This worked example follows a nanobody, a single-domain antibody fragment of 116 residues, as mutations were tried in it round by round. Its target was a fungal nuclear receptor 2C2-associated protein, or possibly one domain of it. Every structure and every outcome here was computed by a model; none was measured in the laboratory.

Target sequence: MTSLLNKDCRIKVSSVLNRETTLYGKQFLTDDNEETCWNSESGTPQFIMVDFGRKVLVETIQLMFQGGFVGKTCQLLAWTDDNEFVEMMRFYPEDINPMQIFAENQRQETSRVKIIFESSTDFFGRITVYKLDILGRDV
Starting binder sequence: EVKLVESGGGLVQPGGSLRLSCAASGSIRNLHAIGWYRQTPGKQRDLVADILNGVVKNYGDSVKGRFTISRDNTKNTVYLQMNSLKPEDTAVYYCYGIRPRGGRYWGQGTQVTVSS

The two are predicted to dock like this:
Amino acid sequence: MTSLLNKDCRIKVSSVLNRETTLYGKQFLTDDNEETCWNSESGTPQFIMVDFGRKVLVETIQLMFQGGFVGKTCQLLAWTDDNEFVEMMRFYPEDINPMQIFAENQRQETSRVKIIFESSTDFFGRITVYKLDILGRDV
Amino acid sequence: EVKLVESGGGLVQPGGSLRLSCAASGSIRNLHAIGWYRQTPGKQRDLVADILNGVVKNYGDSVKGRFTISRDNTKNTVYLQMNSLKPEDTAVYYCYGIRPRGGRYWGQGTQVTVSS
């Protein structure tokens, strides 16, 4: 089980605070710098989408949030050959700062996942993530 | 550790104004969030207003247009200017702050009473 994130992956986020991508953008999800983070706008839902550029089997999702701005009810979706997203799991992060790990048991081959933050521990629905990792195997 | 002390609460007539202050024991320049909650007896705390990443201001719907949050980084102080006060604004107002990668900190609260 290794990280599925590499230079060929493409990441999209639902929103960036004040559209200040140089300060709060998606690149800070994978830069291995715990001093930098993605900050969403207000409102729900928020999401992260990852296109791996290849077929993979996802085994775990790892997320490091800012306490107070944590995805309270979350969903992992996988893109299928039928050109639709299907639900892989729902998960419920704790409102804490340390890295949290969520194991996925479905053996769905996919090239693309979407992590949906349906709600936030923040009153205005804001999400802050310092680090994302996705572990699994190439197919 | 940041300690927060509120002041400026009191009794005011409907339509009046108050300015709350929240003095921090350390720098507020790099806080992820700083702002104000309020709590009426028997209810949960409601977010009144905050400043995210030092620049982005957010207001609860019931106070938009009447309340203004601001900060003075040199005095490590956050202010809540409350205008056009109504009886439903009566509450204990709490300052709060969040450090990057840290928890939420609360002040002890200051009472605001809006009554004839």

Residues are numbered sequentially along each chain as shown. The starting design gripped the target with all three of its binding loops and a little framework. In CDR1, the binder's His32 and Ala33 lay against the target's Phe69, with His32 also hydrogen-bonded to Thr128. In CDR2, Asp50 formed a salt bridge with the target's Arg126, though the like-charged Asp122 was close by. Leu52 and Val56 covered the target's Leu17, Asn53 met Tyr24 and Asn39, and Asn58 met Phe124, as did framework Leu47. In CDR3, Ile98 rested on Phe69, while Arg101 reached into a pocket lined by the target's Glu34, Glu35, Met64 and Tyr130.

In each round, mutations were made in the best design so far, called the parent, and the result was compared with it.

Round 1: D50E and R99V

D50E lengthened the acid in CDR2 that paired with the target's Arg126. R99V replaced a CDR3 arginine whose backbone hydrogen-bonded to the target's Gln66. When both were introduced, the complex with the target was predicted to be weaker, and the parent stayed. The model offered no reliable placement for either new residue. Glu keeps the charge but is longer, which may have suited the site near Arg126 less well; the pairing with R99V leaves that open.

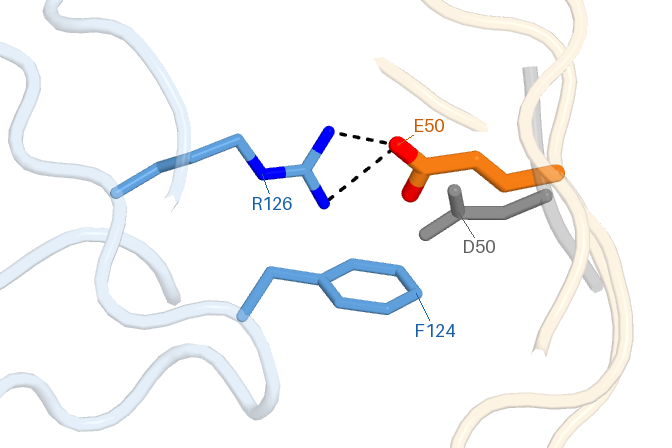
Close-up of D50E, with the old side chain gray, the new one orange and the target's Phe124 and Arg126 blue. Here and below, any dashes link polar atoms that lie close in one sampled model; the discussion ignores those that don't recur across predictions.

Round 2: P100A and R104D

Both mutations fell in CDR3. The binder's Pro100 only grazed the target's Gln66 and Tyr130, and Arg104 brushed Gly68. The double variant was predicted to bind the target about as well as the parent, which was kept. Ala100 made the same light contacts, and Asp104 made no lasting one. Some hydrogen bonds and packing by the binder's Asn53 and Arg101 were lost too. Arg104 had little contact to lose, which may be why reversing its charge cost so little.

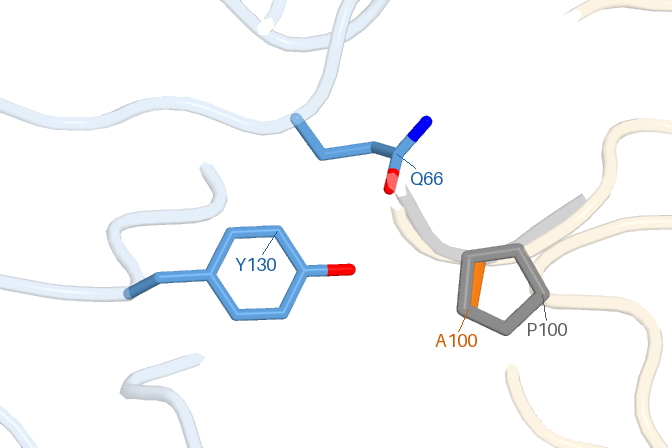
Close-up of P100A, with the target's Gln66 and Tyr130.

Round 3: H32D and R101G

His32 touched the target's Gln66, Phe69 and Thr128. Arg101 formed a salt bridge with Glu35, hydrogen-bonded to the backbone of Glu34, and lay against Met64 and Tyr130. With H32D and R101G engineered into the binder, the target was expected to find it a much looser partner, so the parent stayed. Neither new residue could be placed with confidence. Glycine has no side chain to replace arginine's charge and reach, a likely part of the loss, though H32D may have contributed.

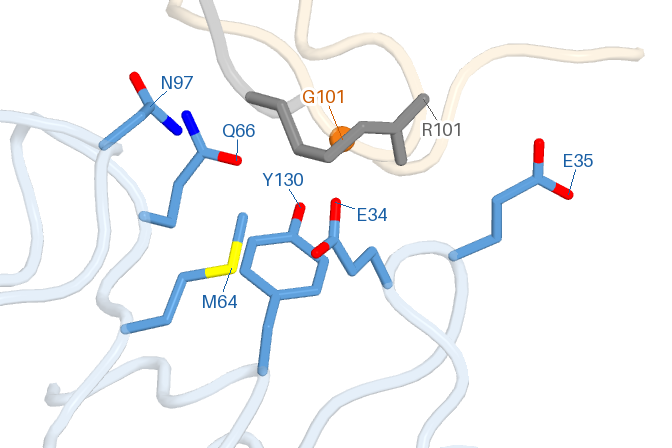
Close-up of R101G, with the target's Glu34, Glu35, Met64, Gln66, Asn97 and Tyr130.

Round 4: R101Q and G102T

R101Q put a neutral polar side chain in the same acidic pocket. G102T changed the neighboring glycine, whose backbone hydrogen-bonded to the target's Gln66 and Asn97. When the pair was introduced, the complex was predicted to be weaker, and the parent stayed. No trustworthy position emerged for either residue. Glutamine is polar but cannot form a salt bridge with Glu35, which may have mattered; the share due to G102T is unknown.

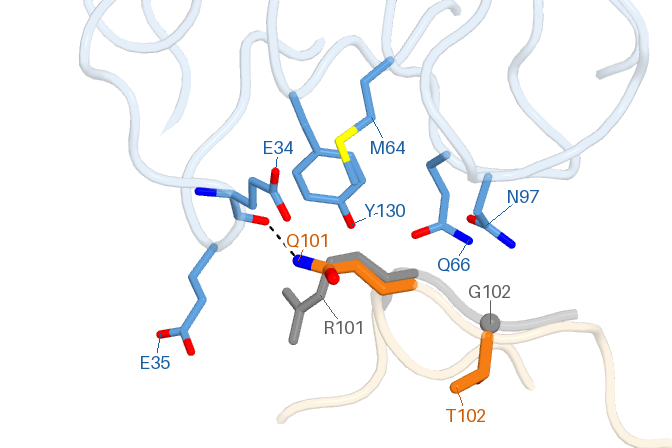
Close-up of R101Q and G102T, with the target's Glu34, Glu35, Met64, Gln66, Asn97 and Tyr130.

Round 5: A33V and R101F

A33V enlarged the small CDR1 residue resting on the target's Phe69, and R101F put an aromatic ring where Arg101 had met Glu34 and Glu35. The double variant was predicted to bind the target far less avidly than the parent, which was retained. Its contacts could not be read reliably. Phenylalanine can meet greasy surface but carries no charge for the two glutamates, a plausible reason, although A33V was not tested apart.

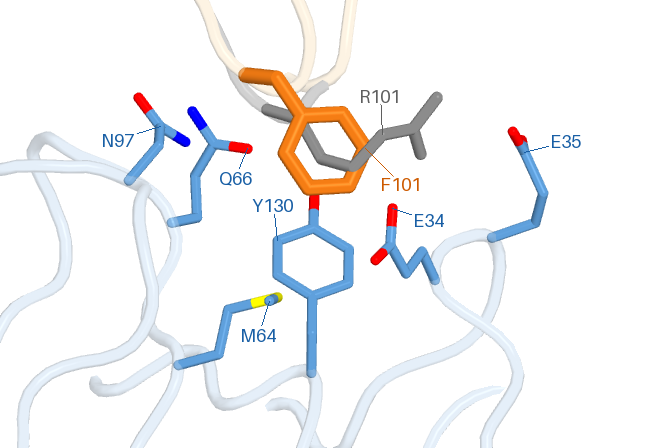
Close-up of R101F, with the target's Glu34, Glu35, Met64, Gln66, Asn97 and Tyr130.

Round 6: N53V and V56N

These CDR2 mutations swapped the residue types at two positions. Asn53 had touched the target's Tyr24 and hydrogen-bonded to Asn39; Val56 had covered Leu17 and Asn18. With N53V and V56N engineered in, the target was expected to find the binder a tighter partner, and this design became the parent. Val53 kept to Tyr24, while Asn56 touched Leu17 and hydrogen-bonded to Asn18. A nonpolar residue beside an aromatic ring may have helped, but the two effects cannot be separated.

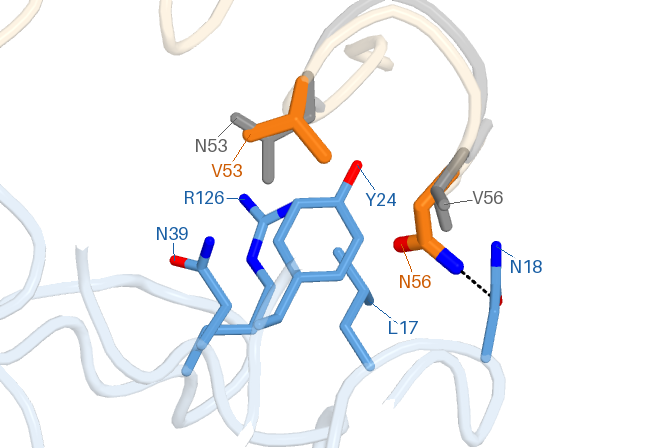
Close-up of N53V and V56N, with the target's Leu17, Asn18, Tyr24, Asn39 and Arg126.

Round 7: N58A

In the new parent, Asn58 of CDR2 lay against the target's Phe124 and hydrogen-bonded to Ser42. N58A, made alone, cut it back to a methyl group. When it was introduced, the complex was predicted to be tighter, and the mutation was carried forward. Ala58 still met Phe124 but gave up the bond to Ser42. That bond was evidently not essential in the model, though the contacts do not explain the gain.

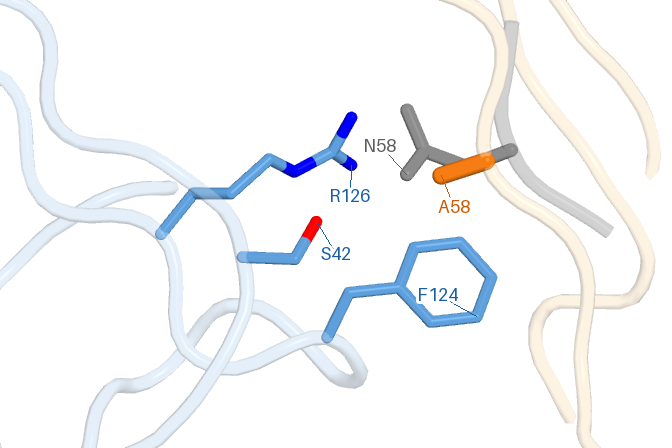
Close-up of N58A, with the target's Ser42, Phe124 and Arg126.

Round 8: I98R and R104Y

I98R put a positive charge in CDR3 where Ile98 had rested on the target's Phe69. R104Y replaced an arginine that hardly met Gly68 with an aromatic residue. The double variant was predicted to bind the target far less avidly than the parent, which stayed. The model settled on no dependable pose. A charged side chain is a poor substitute for a greasy one against Phe69, which may explain much of this, but R104Y came along with it.

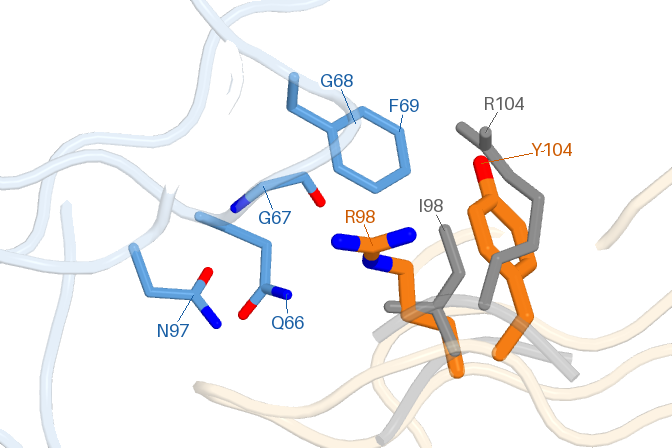
Close-up of I98R and R104Y, with the target's Gln66, Gly67, Gly68, Phe69 and Asn97.

Round 9: L31F and P100A

Leu31, in CDR1, made no lasting contact with the target, and Pro100 only skimmed Gln66 and Tyr130. With L31F and P100A engineered in, the target was expected to find the binder a tighter partner, and both were carried forward. Neither position gained a contact of its own. Instead, the binder's Arg104 now touched Gly67 and hydrogen-bonded to the backbone of Asp95, and Arg101 lay against Glu35, while two backbone hydrogen bonds from CDR3 were lost. The gain may have come through these shifts, but neither mutation can claim it.

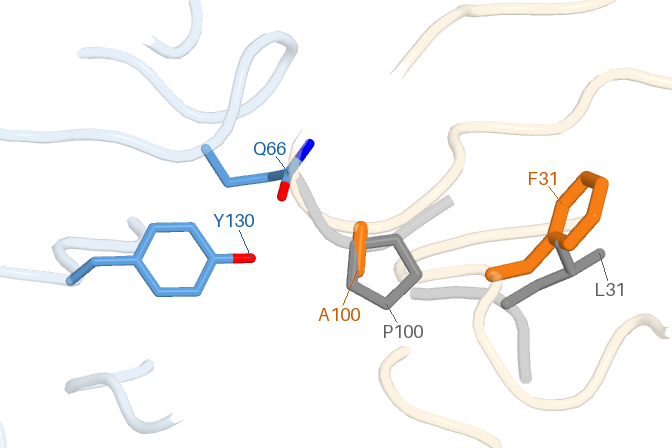
Close-up of P100A and L31F, with the target's Gln66 and Tyr130.

Round 10: I98S

I98S, made alone, replaced the greasy residue on the target's Phe69 with a small polar one. When it was introduced, the complex was predicted to be much weaker, and the parent stayed. Ser98 hydrogen-bonded to Gln66 and to the backbone of Gly67, and His32 gained a bond to Asn39, yet Arg104 lost its bond to the backbone of Asp95. The new polar contacts apparently did not make up for the lost nonpolar one.

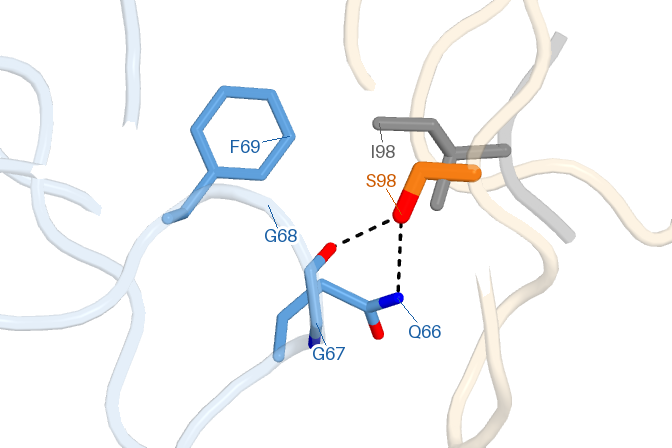
Close-up of I98S, with the target's Gln66, Gly67, Gly68 and Phe69.

Round 11: V53L and R104D

Val53 sat on the target's Tyr24. Arg104, in the current parent, touched Gly67 and paired with Asp95 through a salt bridge and a backbone hydrogen bond. The variant with V53L and R104D was predicted to bind the target less avidly than the parent, which was kept. Leu53 reached both Tyr24 and Asn39, but Asp104 made no lasting contact. An acid facing the target's Asp95 would be expected to repel it, the likelier cause, though not an isolated one.

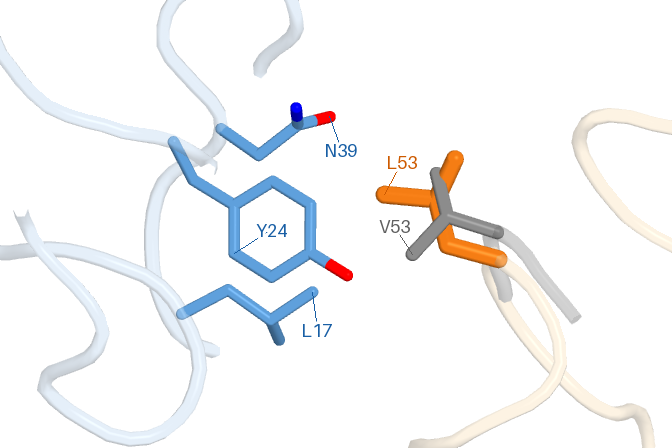
Close-up of V53L, with the target's Leu17, Tyr24 and Asn39.

Round 12: Y59H and R104F

Tyr59, in CDR2, just reached the target's Phe124, and Arg104 held Asp95 as before. With Y59H and R104F engineered in, the target was expected to find the binder a looser partner, and the parent stayed. His59 made the same faint contact. Phe104 lay on Gly67 and Gly68 but had no charge to offer Asp95, which may account for the loss, with some doubt left by Y59H.

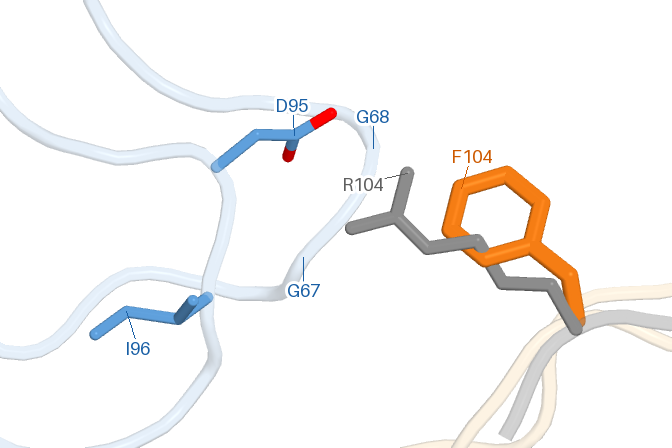
Close-up of R104F, with the target's Gly67, Gly68, Asp95 and Ile96.

Round 13: A58Q

Ala58 rested on the target's Phe124. A58Q, made alone, put a longer polar side chain there. When it was introduced, the complex was predicted to be no different, and the parent was kept. Gln58 still met Phe124 and gained no other contact. The position seems to tolerate quite different sizes while that contact lasts.

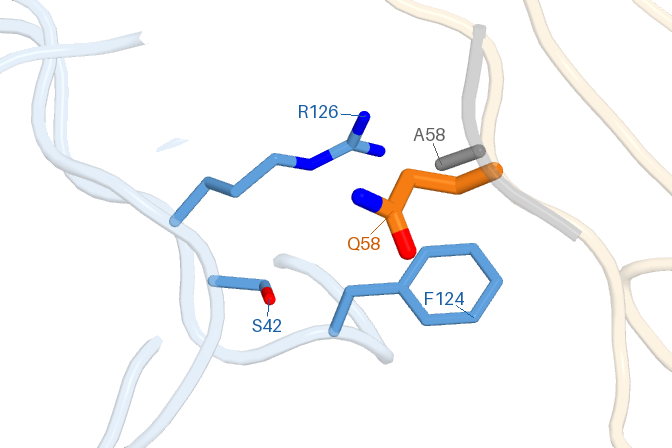
Close-up of A58Q, with the target's Ser42, Phe124 and Arg126.

Round 14: L52I and N56I

Leu52 lay against the target's Leu17, Phe69 and Arg126; Asn56 touched Leu17 and hydrogen-bonded to Asn18. Both became isoleucine. The double variant was predicted to bind the target more avidly than the parent, and it replaced it. Ile52 kept all three contacts, and Ile56 still met Leu17 and Asn18. Framework Asp46 now touched Phe123, while Ile98 drew back from Phe69. More nonpolar surface near Leu17 may have helped, but the two mutations were not separated.

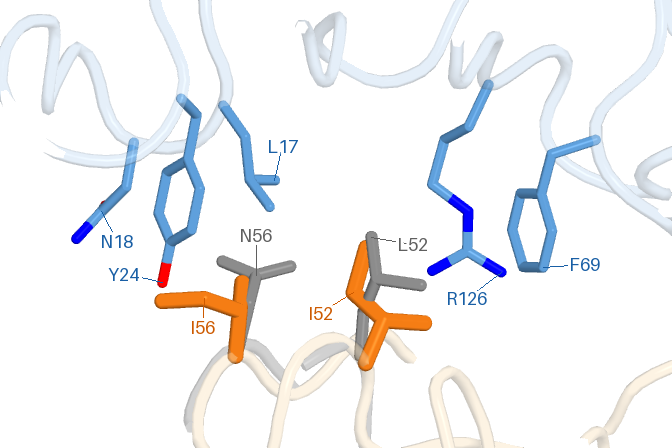
Close-up of L52I and N56I, with the target's Leu17, Asn18, Tyr24, Phe69 and Arg126.

Round 15: R99L and A100P

Arg99 hydrogen-bonded to the target's Gln66 through its backbone, and Ala100 lightly touched Gln66 and Tyr130. R99L removed a charge, and A100P restored the starting design's proline. With both engineered in, the target was expected to find the binder a much looser partner, and the parent stayed. Both positions kept their own contacts, but His32 lost its bond to Thr128, and Arg101 and Arg104 lost packing. The contacts do not show which mutation was responsible.

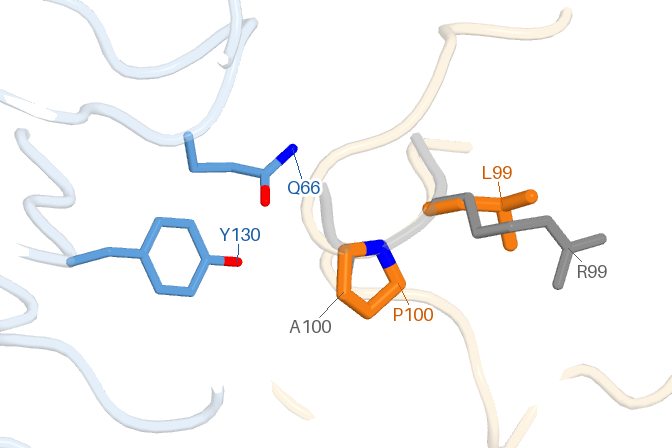
Close-up of R99L and A100P, with the target's Gln66 and Tyr130.

Round 16: D50L

Asp50 still paired with the target's Arg126, near Asp122. D50L, made alone, exchanged the acid for a greasy side chain of similar size. When it was introduced, the complex was predicted to be much weaker, and the parent stayed. Leu50 had no pose worth interpreting. Leucine cannot form a salt bridge, so losing the one to Arg126 is the probable reason.

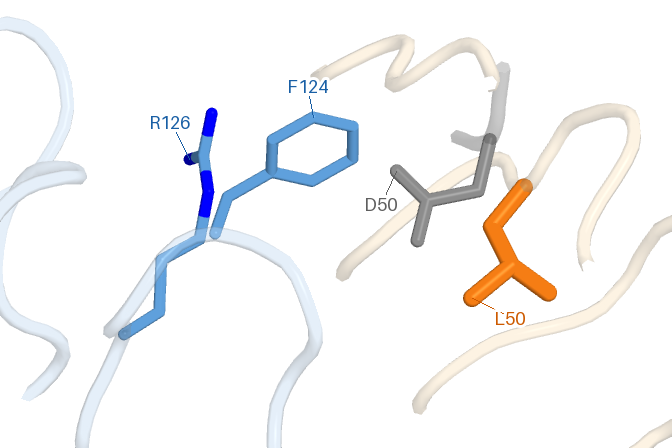
Close-up of D50L, with the target's Phe124 and Arg126.

Round 17: H32E and I98Q

His32 touched the target's Gln66, Phe69 and Thr128, and hydrogen-bonded to Thr128. Ile98 now sat lightly among Gln66, Gly67, Gly68 and Phe69. H32E brought in an acid, and I98Q a polar side chain. The double variant was predicted to bind the target far less avidly than the parent, which stayed. No firm placement was found. Both changes put more polar groups near Phe69, which may have hurt, but their shares are unknown.

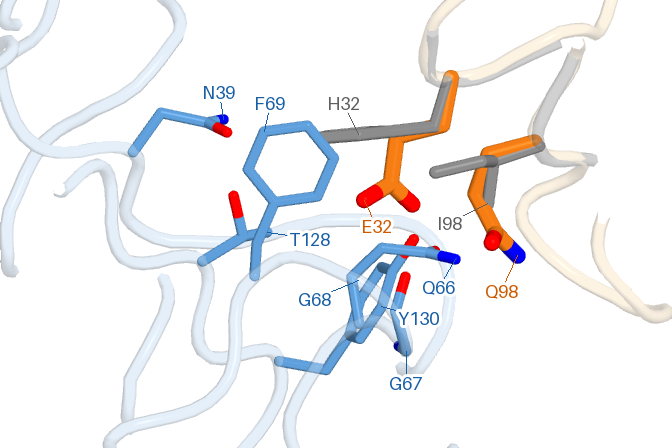
Close-up of H32E and I98Q, laid onto the earlier design's pose, with the target's Asn39, Gln66, Gly67, Gly68, Phe69, Thr128 and Tyr130.

The best design

The best design was the one from round 14. It differs from the start by L31F, L52I, N53V, V56I, N58A and P100A, and it was predicted to bind far better than the start, with a confidently modelled interface.

Final binder sequence: EVKLVESGGGLVQPGGSLRLSCAASGSIRNFHAIGWYRQTPGKQRDLVADIIVGVIKAYGDSVKGRFTISRDNTKNTVYLQMNSLKPEDTAVYYCYGIRARGGRYWGQGTQVTVSS

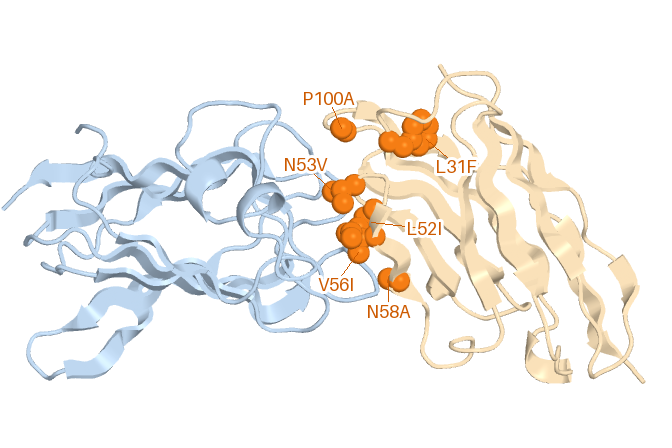
The whole final complex, target pale blue and binder pale orange, with the side chains that differ from the start as orange spheres.

What this target wants from a binder

The predictions favor a binder that matches charge at a few points and covers greasy surface between them. Position 50 wants aspartate for the target's Arg126: leucine alone was far worse, and glutamate came in a losing pair. Position 101 wants arginine among Glu34, Glu35, Met64 and Tyr130; glycine, glutamine and phenylalanine all came in losing pairs, so the case is consistent but not isolated. Arginine at 104 appears useful once it reaches Asp95. Aspartate cost little there before that contact formed, but aspartate and phenylalanine both came in losing pairs afterwards.

Position 98 wants a nonpolar side chain near Phe69. Serine alone was far worse, and arginine and glutamine fared badly in pairs. Histidine at 32 is best kept, since both acids tried there came in losing pairs.

In CDR2, nonpolar residues at 52, 53 and 56 suit Leu17 and Tyr24, although asparagine at 56 was also part of an improvement. Position 58 needs only to meet Phe124: alanine improved on asparagine, and glutamine matched alanine. What to avoid, above all, is losing the charge at 50 or placing polar groups at 98, even ones that find new hydrogen bonds.